A binder for this site on a bacterial putative pterin-4-alpha-carbinolamine dehydratase faces a mixed surface: aromatic and aliphatic side chains lie among charged ones, mostly on helices. Covering nonpolar groups is generally favorable, while stripping water from charges has a cost, and the binder must balance the two.

Target sequence: MPNPLNEKEISEALTHLPGWSYDDSKITKKYHFKHFKEAMSFIIRVGFEAEAANHHPTIKNTYNIVKISLNTHDADNKVTNHDIDLAKTIEHFCWTDKA

Starting minibinder, 81 residues: DEDEDEDEEDEDEKNFRAEIEVSDKKGMRMRIIFRGKPYTFRLSGKLENATKNVKAEAEKNGLPKSAYRIVRRIIRKMLNQ

Predicted starting complex, target first:
Amino acid sequence: MPNPLNEKEISEALTHLPGWSYDDSKITKKYHFKHFKEAMSFIIRVGFEAEAANHHPTIKNTYNIVKISLNTHDADNKVTNHDIDLAKTIEHFCWTDKA
Amino acid sequence: DEDEDEDEEDEDEKNFRAEIEVSDKKGMRMRIIFRGKPYTFRLSGKLENATKNVKAEAEKNGLPKSAYRIVRRIIRKMLNQ
């Protein structure tokens, strides 16, 4: 039962999510990878984590660049804690900091 | 590395695009465009079974071996993290 977060709650959550921003009722981060294979490996991992969480991001990929956007369809396409939690999960396994 | 090394870019990888479609009813699907031809996979089941499930889906959908090798490397790299 997700409840939409207000902008103050979102801003506060984003202080713990480096590189994530809030705009147009969603949180978004763009990831840069060294090679296409790393970008694809990341996208597939995000997909499996999204299935495990039963929560669905929007993913856009251009070569080695991946943009992840999150909001909650069932919460009138607004940001909820489900979005924040998935973003935290993604940051936990993100490979860009290692490269 | 555990598989074919990652330090050399393959021309087939440049002809490999992927899109991910997500729906509450059908789960996650990966659509691959390889050499201009589309192939669709479901990304379902547990993460630990990803290699086996993708192999089965690739065979069912006629994914060429060279495209499958790219997908397999990506999955194995993901799982070895």
């Amino acid at each position: 039962m997700p409840n939409p977060l207000n902008e103050k709650e979102i801003s506060e959550a984003l202080t713990h999510l480096p590189g994530w921003s809030y705009d147009d009722s969603k949180i978004t981060k763009k990831y840069h990878f060294k090679h296409f294979k790393e970008a694809m490996s990341f996208i597939i991992r995000v997909g499996f984590e999204a299935e495990a969480a039963n929560h669905h991001p929007t993913i856009k990929n251009t070569y080695n660049i991946v943009k992840i956007s999150l909001n909650t369809h069932d919460a009138d396409n607004k940001v909820t804690n489900h979005d924040i939690d998935l973003a935290k999960t993604i940051e936990h396994f993100c490979w860009t900091d290692k490269a | 590395d555990e598989d074919e090394d990652e330090d050399e870019e393959d021309e087939d990888e440049k002809n490999f695009r992927a899109e991910i479609e997500v729906s509450d009813k059908k789960g996650m699907r990966m659509r691959i465009i390889f050499r201009g031809k589309p192939y669709t996979f479901r990304l379902s089941g547990k993460l630990e079974n990803a290699t086996k499930n993708v192999k089965a889906e690739a065979e069912k959908n006629g994914l060429p071996k060279s495209a499958y090798r790219i997908v397999r490397r990506i999955i194995r790299k993901m799982l070895n993290q």

All structures and binding outcomes here are computed predictions, not measurements. Each design makes one change to the best design so far and is compared with it.

## Design 1: M78Q

M78Q, in the binder's third helix, is predicted to bind worse than the start. Glutamine puts a polar amide in place of a nonpolar thioether, but neither design has a reliable placement on the target, so contacts cannot explain the difference. M78 stays.

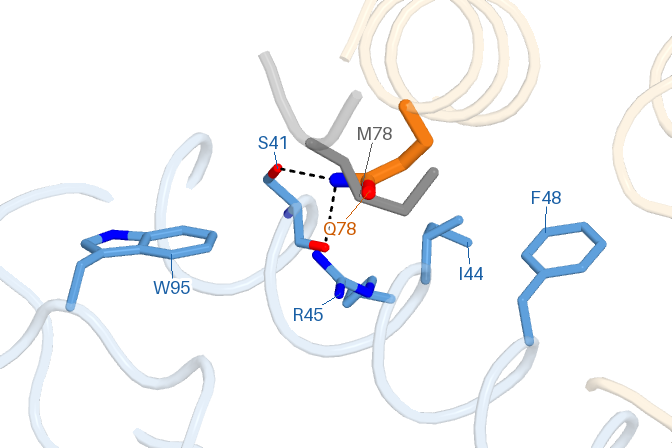
M78Q, with the old side chain gray, the new one orange, and target residues S41, I44, R45, F48 and W95 blue. Dashes in these pictures mark polar contacts in a single prediction; the text counts only contacts that most of the models share.

## Design 2: M28I

M28I, in the second strand, scores above the start and is carried forward. The binder now takes a definite position, with I28 against target G47, F48 and E51. Glycine leaves room on a helix surface, and the branched, strand-favoring isoleucine may fill it better than flexible methionine.

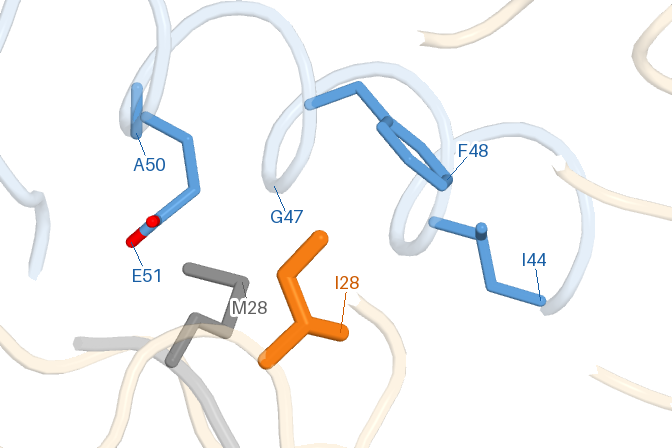
M28I beside target I44, G47, F48, A50 and E51.

## Design 3: I74S

With I74S, in the third helix, predicted affinity is far lower. I74 rests against target K37, M40 and S41, and its backbone hydrogen-bonds to S41. With serine, the binder has no dependable placement. Serine could make the same backbone bond, so the likely loss is nonpolar bulk.

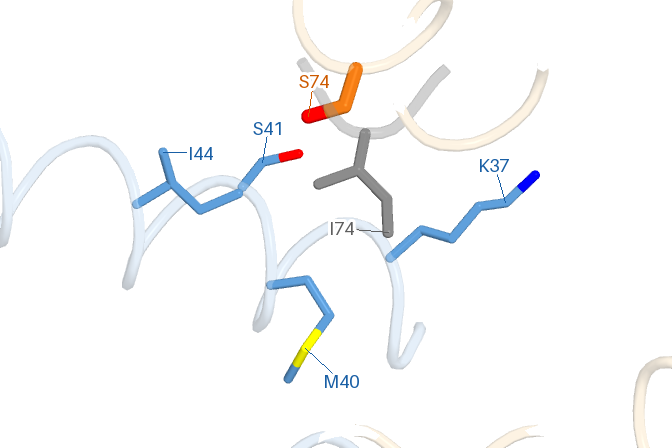
I74S laid onto the earlier design's pose, near target K37, M40, S41 and I44.

## Design 4: I28F

I28F, in the second strand, is expected to reduce affinity. Phenylalanine keeps the contacts with target G47, F48 and E51. Elsewhere, binder A18 gains target M40, but binder V22 loses G47 and I59, and binder L43 loses I44. The larger ring seems to unsettle the surrounding fit.

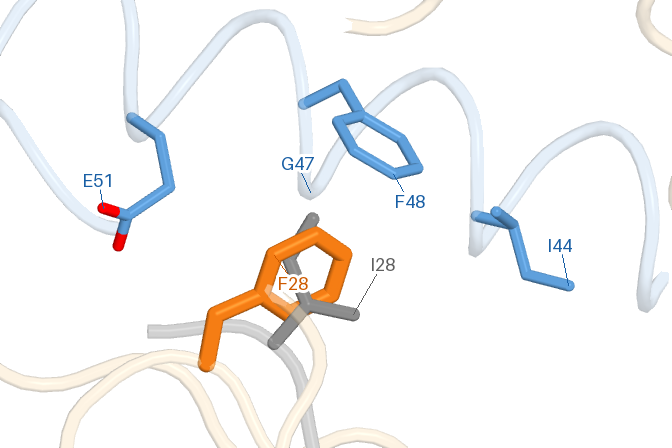
I28F with target I44, G47, F48 and E51.

## Design 5: I74K

I74K scores far below the best design so far. Isoleucine's packing against target K37, M40 and S41 gives way to an uncertain binding position. Lysine has length, but it would bring a positive charge near target K37 and M40. Together with serine, this suggests that the position needs a nonpolar side chain.

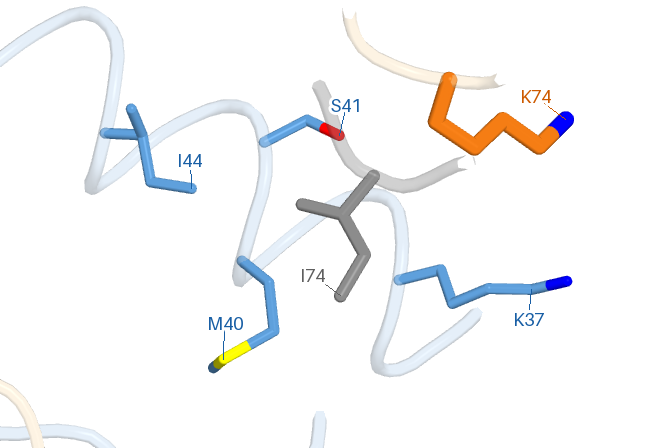
I74K laid onto the earlier design's pose, beside target K37, M40, S41 and I44.

## Design 6: S23D

S23D, in the first strand, is predicted to bind worse. Both side chains only graze target E51 and H56, so the contacts offer no clear cause. Aspartate may be repelled by E51, or may suit the binder's local backbone less well.

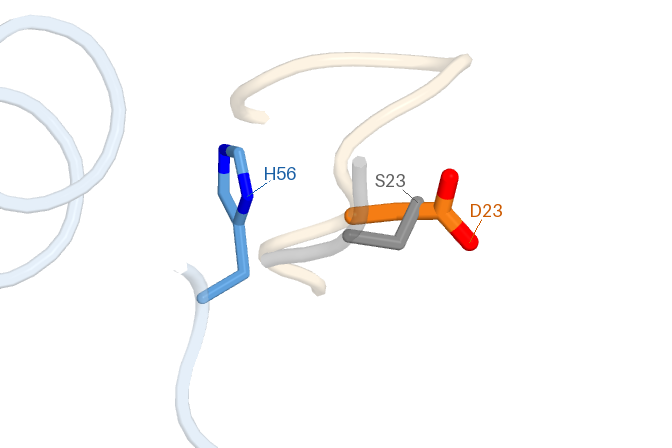
S23D next to target H56.

## Design 7: K77W

K77W, in the third helix, leaves predicted affinity about the same and is not kept. Lysine lies against target E38 and S41; tryptophan retains both and also reaches K37 and W95. The wider contact may merely offset the loss of a positive charge near E38.

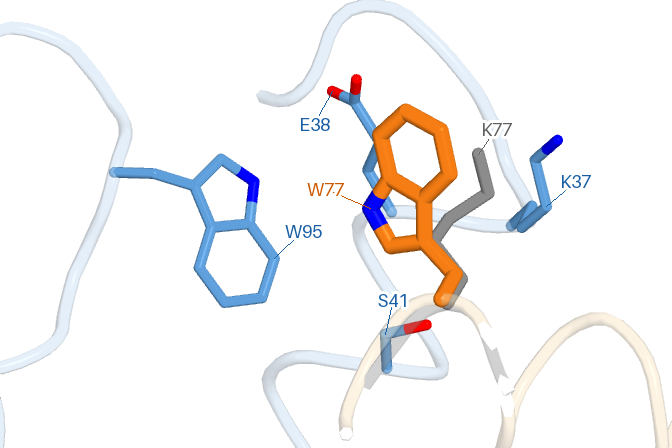
K77W among target K37, E38, S41 and W95.

## Design 8: A18M

A18M, in the first strand, is expected to enhance affinity and joins M28I in the best design so far. Alanine hardly reaches target M40 and N61, whereas methionine settles against F36 and M40, plausibly covering more nonpolar surface. Binder L43 also shifts from target I44 to F48.

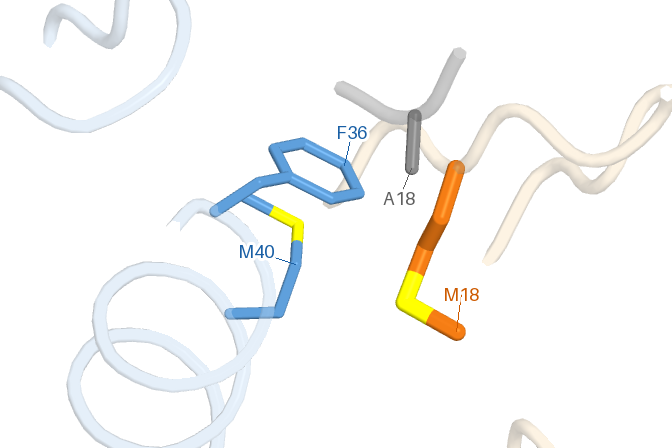
A18M with target F36 and M40.

## Design 9: I28S

I28S, in the second strand, is predicted to bind much worse. Without isoleucine against target G47, F48 and E51, the binder's placement becomes unreliable. Serine is probably too small and polar, just as phenylalanine appears too large.

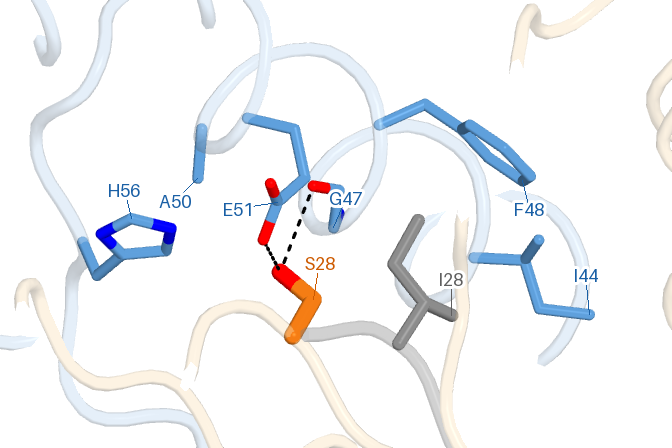
I28S amid target residues including G47, F48 and E51.

## Design 10: K77I

Predicted affinity is higher with K77I, and this third-helix change is carried forward. Lysine here touches target E38, while isoleucine lies against K37 and S41, and binder R73 also gains contact with K37. Tryptophan reaches those residues too without benefit, though before A18M, so compact shape may matter more than reach.

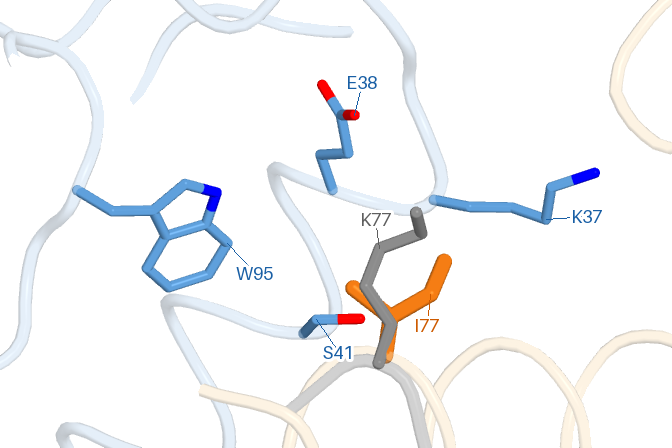
K77I near target K37, E38, S41 and W95.

## Design 11: I74S

I74S, now alongside M18 and I77 in the binder, again scores far below the best design so far. I74 holds target K37, M40 and S41 as before, and serine again leaves no trustworthy complex. The added packing nearby apparently cannot replace it.

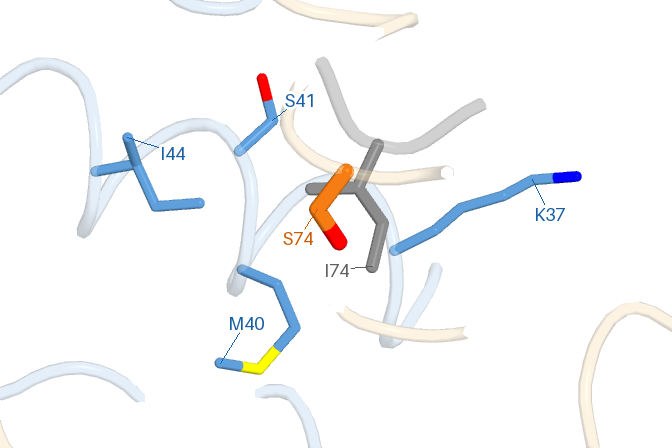
I74S with target K37, M40, S41 and I44.

## Design 12: Q81D

Q81D, at the binder's C-terminus, scores about level and is not adopted. Glutamine leans on target W95, while aspartate finds no lasting partner. This terminal contact seems to contribute little.

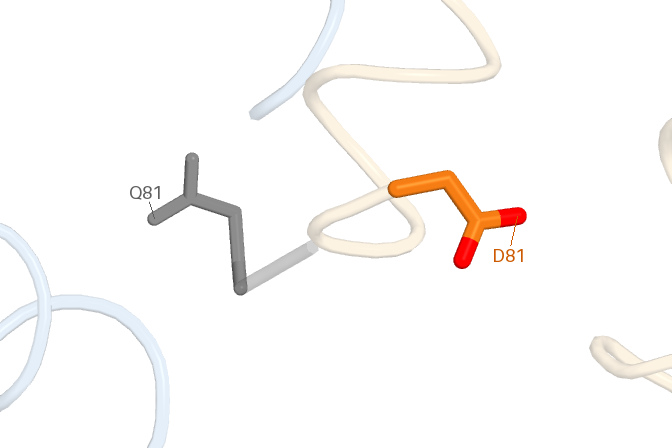
Q81D, with the old binder laid onto the new pose and no target residue close enough to draw.

## Design 13: S23H

S23H, in the first strand, is expected to reduce affinity sharply. Serine brushes target E51 and H56, and histidine brushes only H56, too small a difference to explain the drop. Since aspartate also scores lower, this position may need a small side chain.

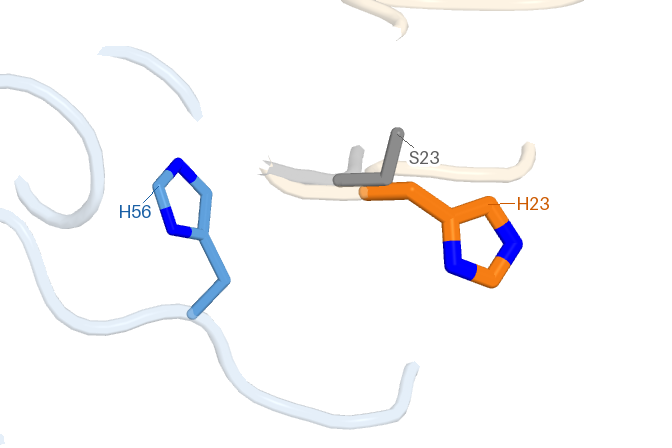
S23H beside target H56.

## Design 14: V22M

With V22M, also in the first strand, predicted affinity is much lower. Valine sits against target G47 and I59; methionine keeps both and adds H56. Short, branched valine probably fits the space and supports the strand better, which an extra contact does not repay.

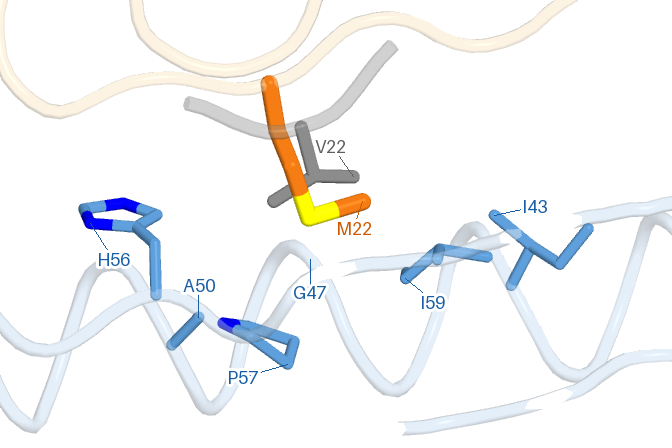
V22M among target residues including G47, H56 and I59.

## Design 15: G27K

G27K, in the second strand, is predicted to bind far worse. Glycine scarcely meets target E51, whereas lysine forms a salt bridge with it, so the contacts alone do not explain the result. Exposed salt bridges often yield little, and the binder may need glycine's small size or backbone freedom here.

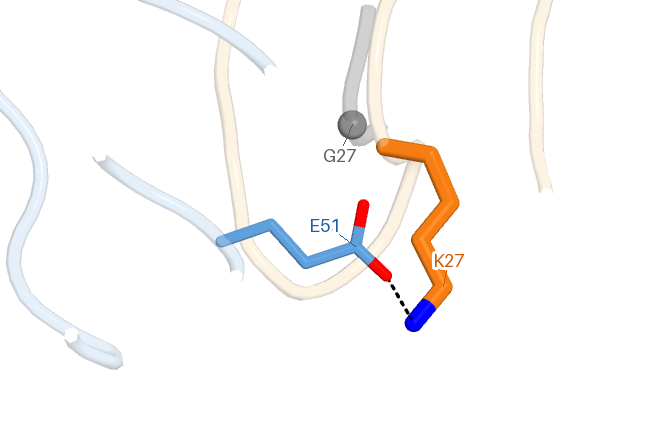
G27K and target E51.

## Design 16: D7P

D7P, in a loop of the binder's acidic N-terminal stretch, makes essentially no difference to predicted binding, and D7 stays. Neither residue has a persistent target contact, which probably explains why losing a charge and stiffening the backbone is tolerated.

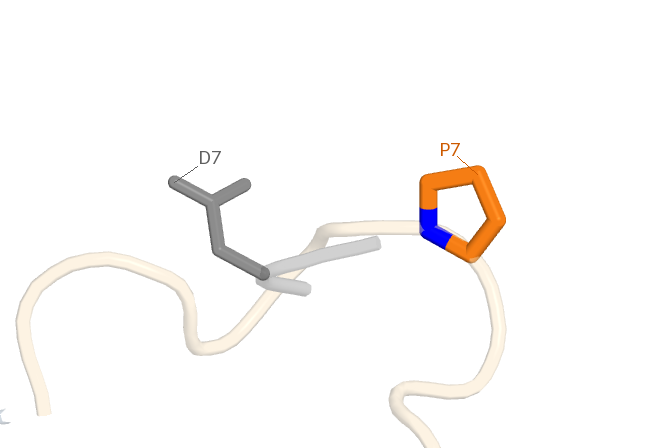
D7P, with the old binder laid onto the new pose and no target residue within drawing range.

## Design 17: D24T

D24T, in the loop between the first two strands, scores below the best design so far. Both residues lie against target H56, leaving the cause unclear. Aspartate may suit the turn, or the neighboring imidazole, better than branched, neutral threonine.

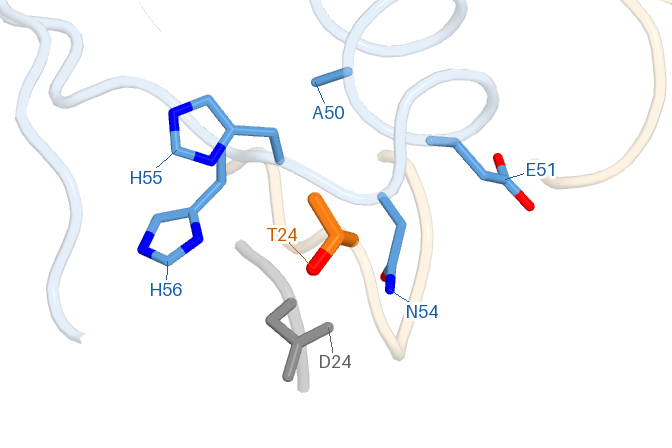
D24T near target A50, E51, N54, H55 and H56.

## Design 18: M18A

M18A restores the starting residue in the first strand and is expected to reduce affinity greatly. Methionine covers target M40; with alanine, the binder's position is uncertain. This supports a long nonpolar side chain here, although the contacts do not explain why earlier designs hold their position with A18.

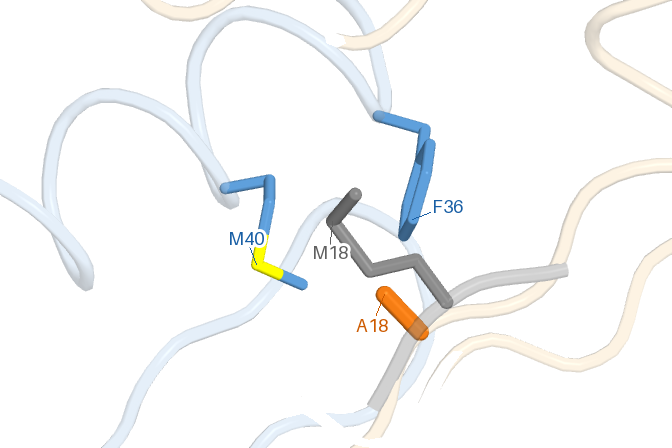
M18A with target F36 and M40.

## What the target wants

The best design overall is design 10, M28I/A18M/K77I, which is predicted to bind far better than the start and has a confidently modelled interface.

Final sequence: DEDEDEDEEDEDEKNFRMEIEVSDKKGIRMRIIFRGKPYTFRLSGKLENATKNVKAEAEKNGLPKSAYRIVRRIIRIMLNQ

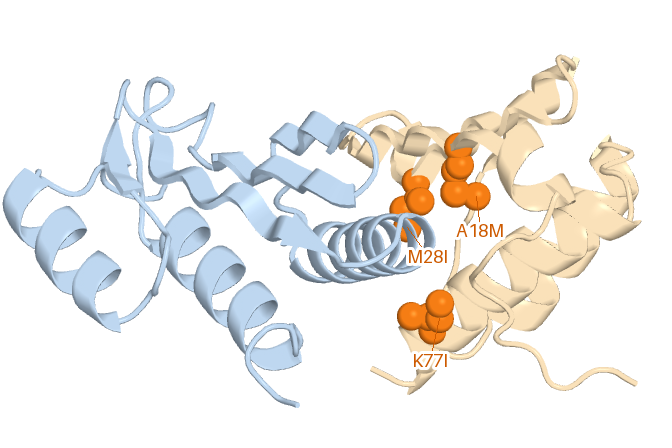
The final complex, with the target pale blue, the binder pale orange and the side chains that differ from the start as orange spheres.

The predictions favor nonpolar side chains sized to their places. On the binder's strands, that means long M18 over target M40, compact V22 against G47 and I59, and branched I28 against G47 and F48. On the third helix, it means I74 against target K37, M40 and S41, and I77 against K37 and S41. Binder M78, preferred to glutamine, spans target S41, I44, R45 and F48. Binder I20, L43, L47, A50 and I75 extend the modelled packing, and binder E13 forms a salt bridge with target K37, but these positions are untested.

The predictions disfavor small polar residues at binder positions 28 and 74, lysine at 74, alanine at 18, and larger side chains at 22 and 28. They also favor keeping binder S23, D24 and G27 around the turn between the strands. An added contact or salt bridge does not by itself raise predicted affinity; the fit of the side chain appears to matter more.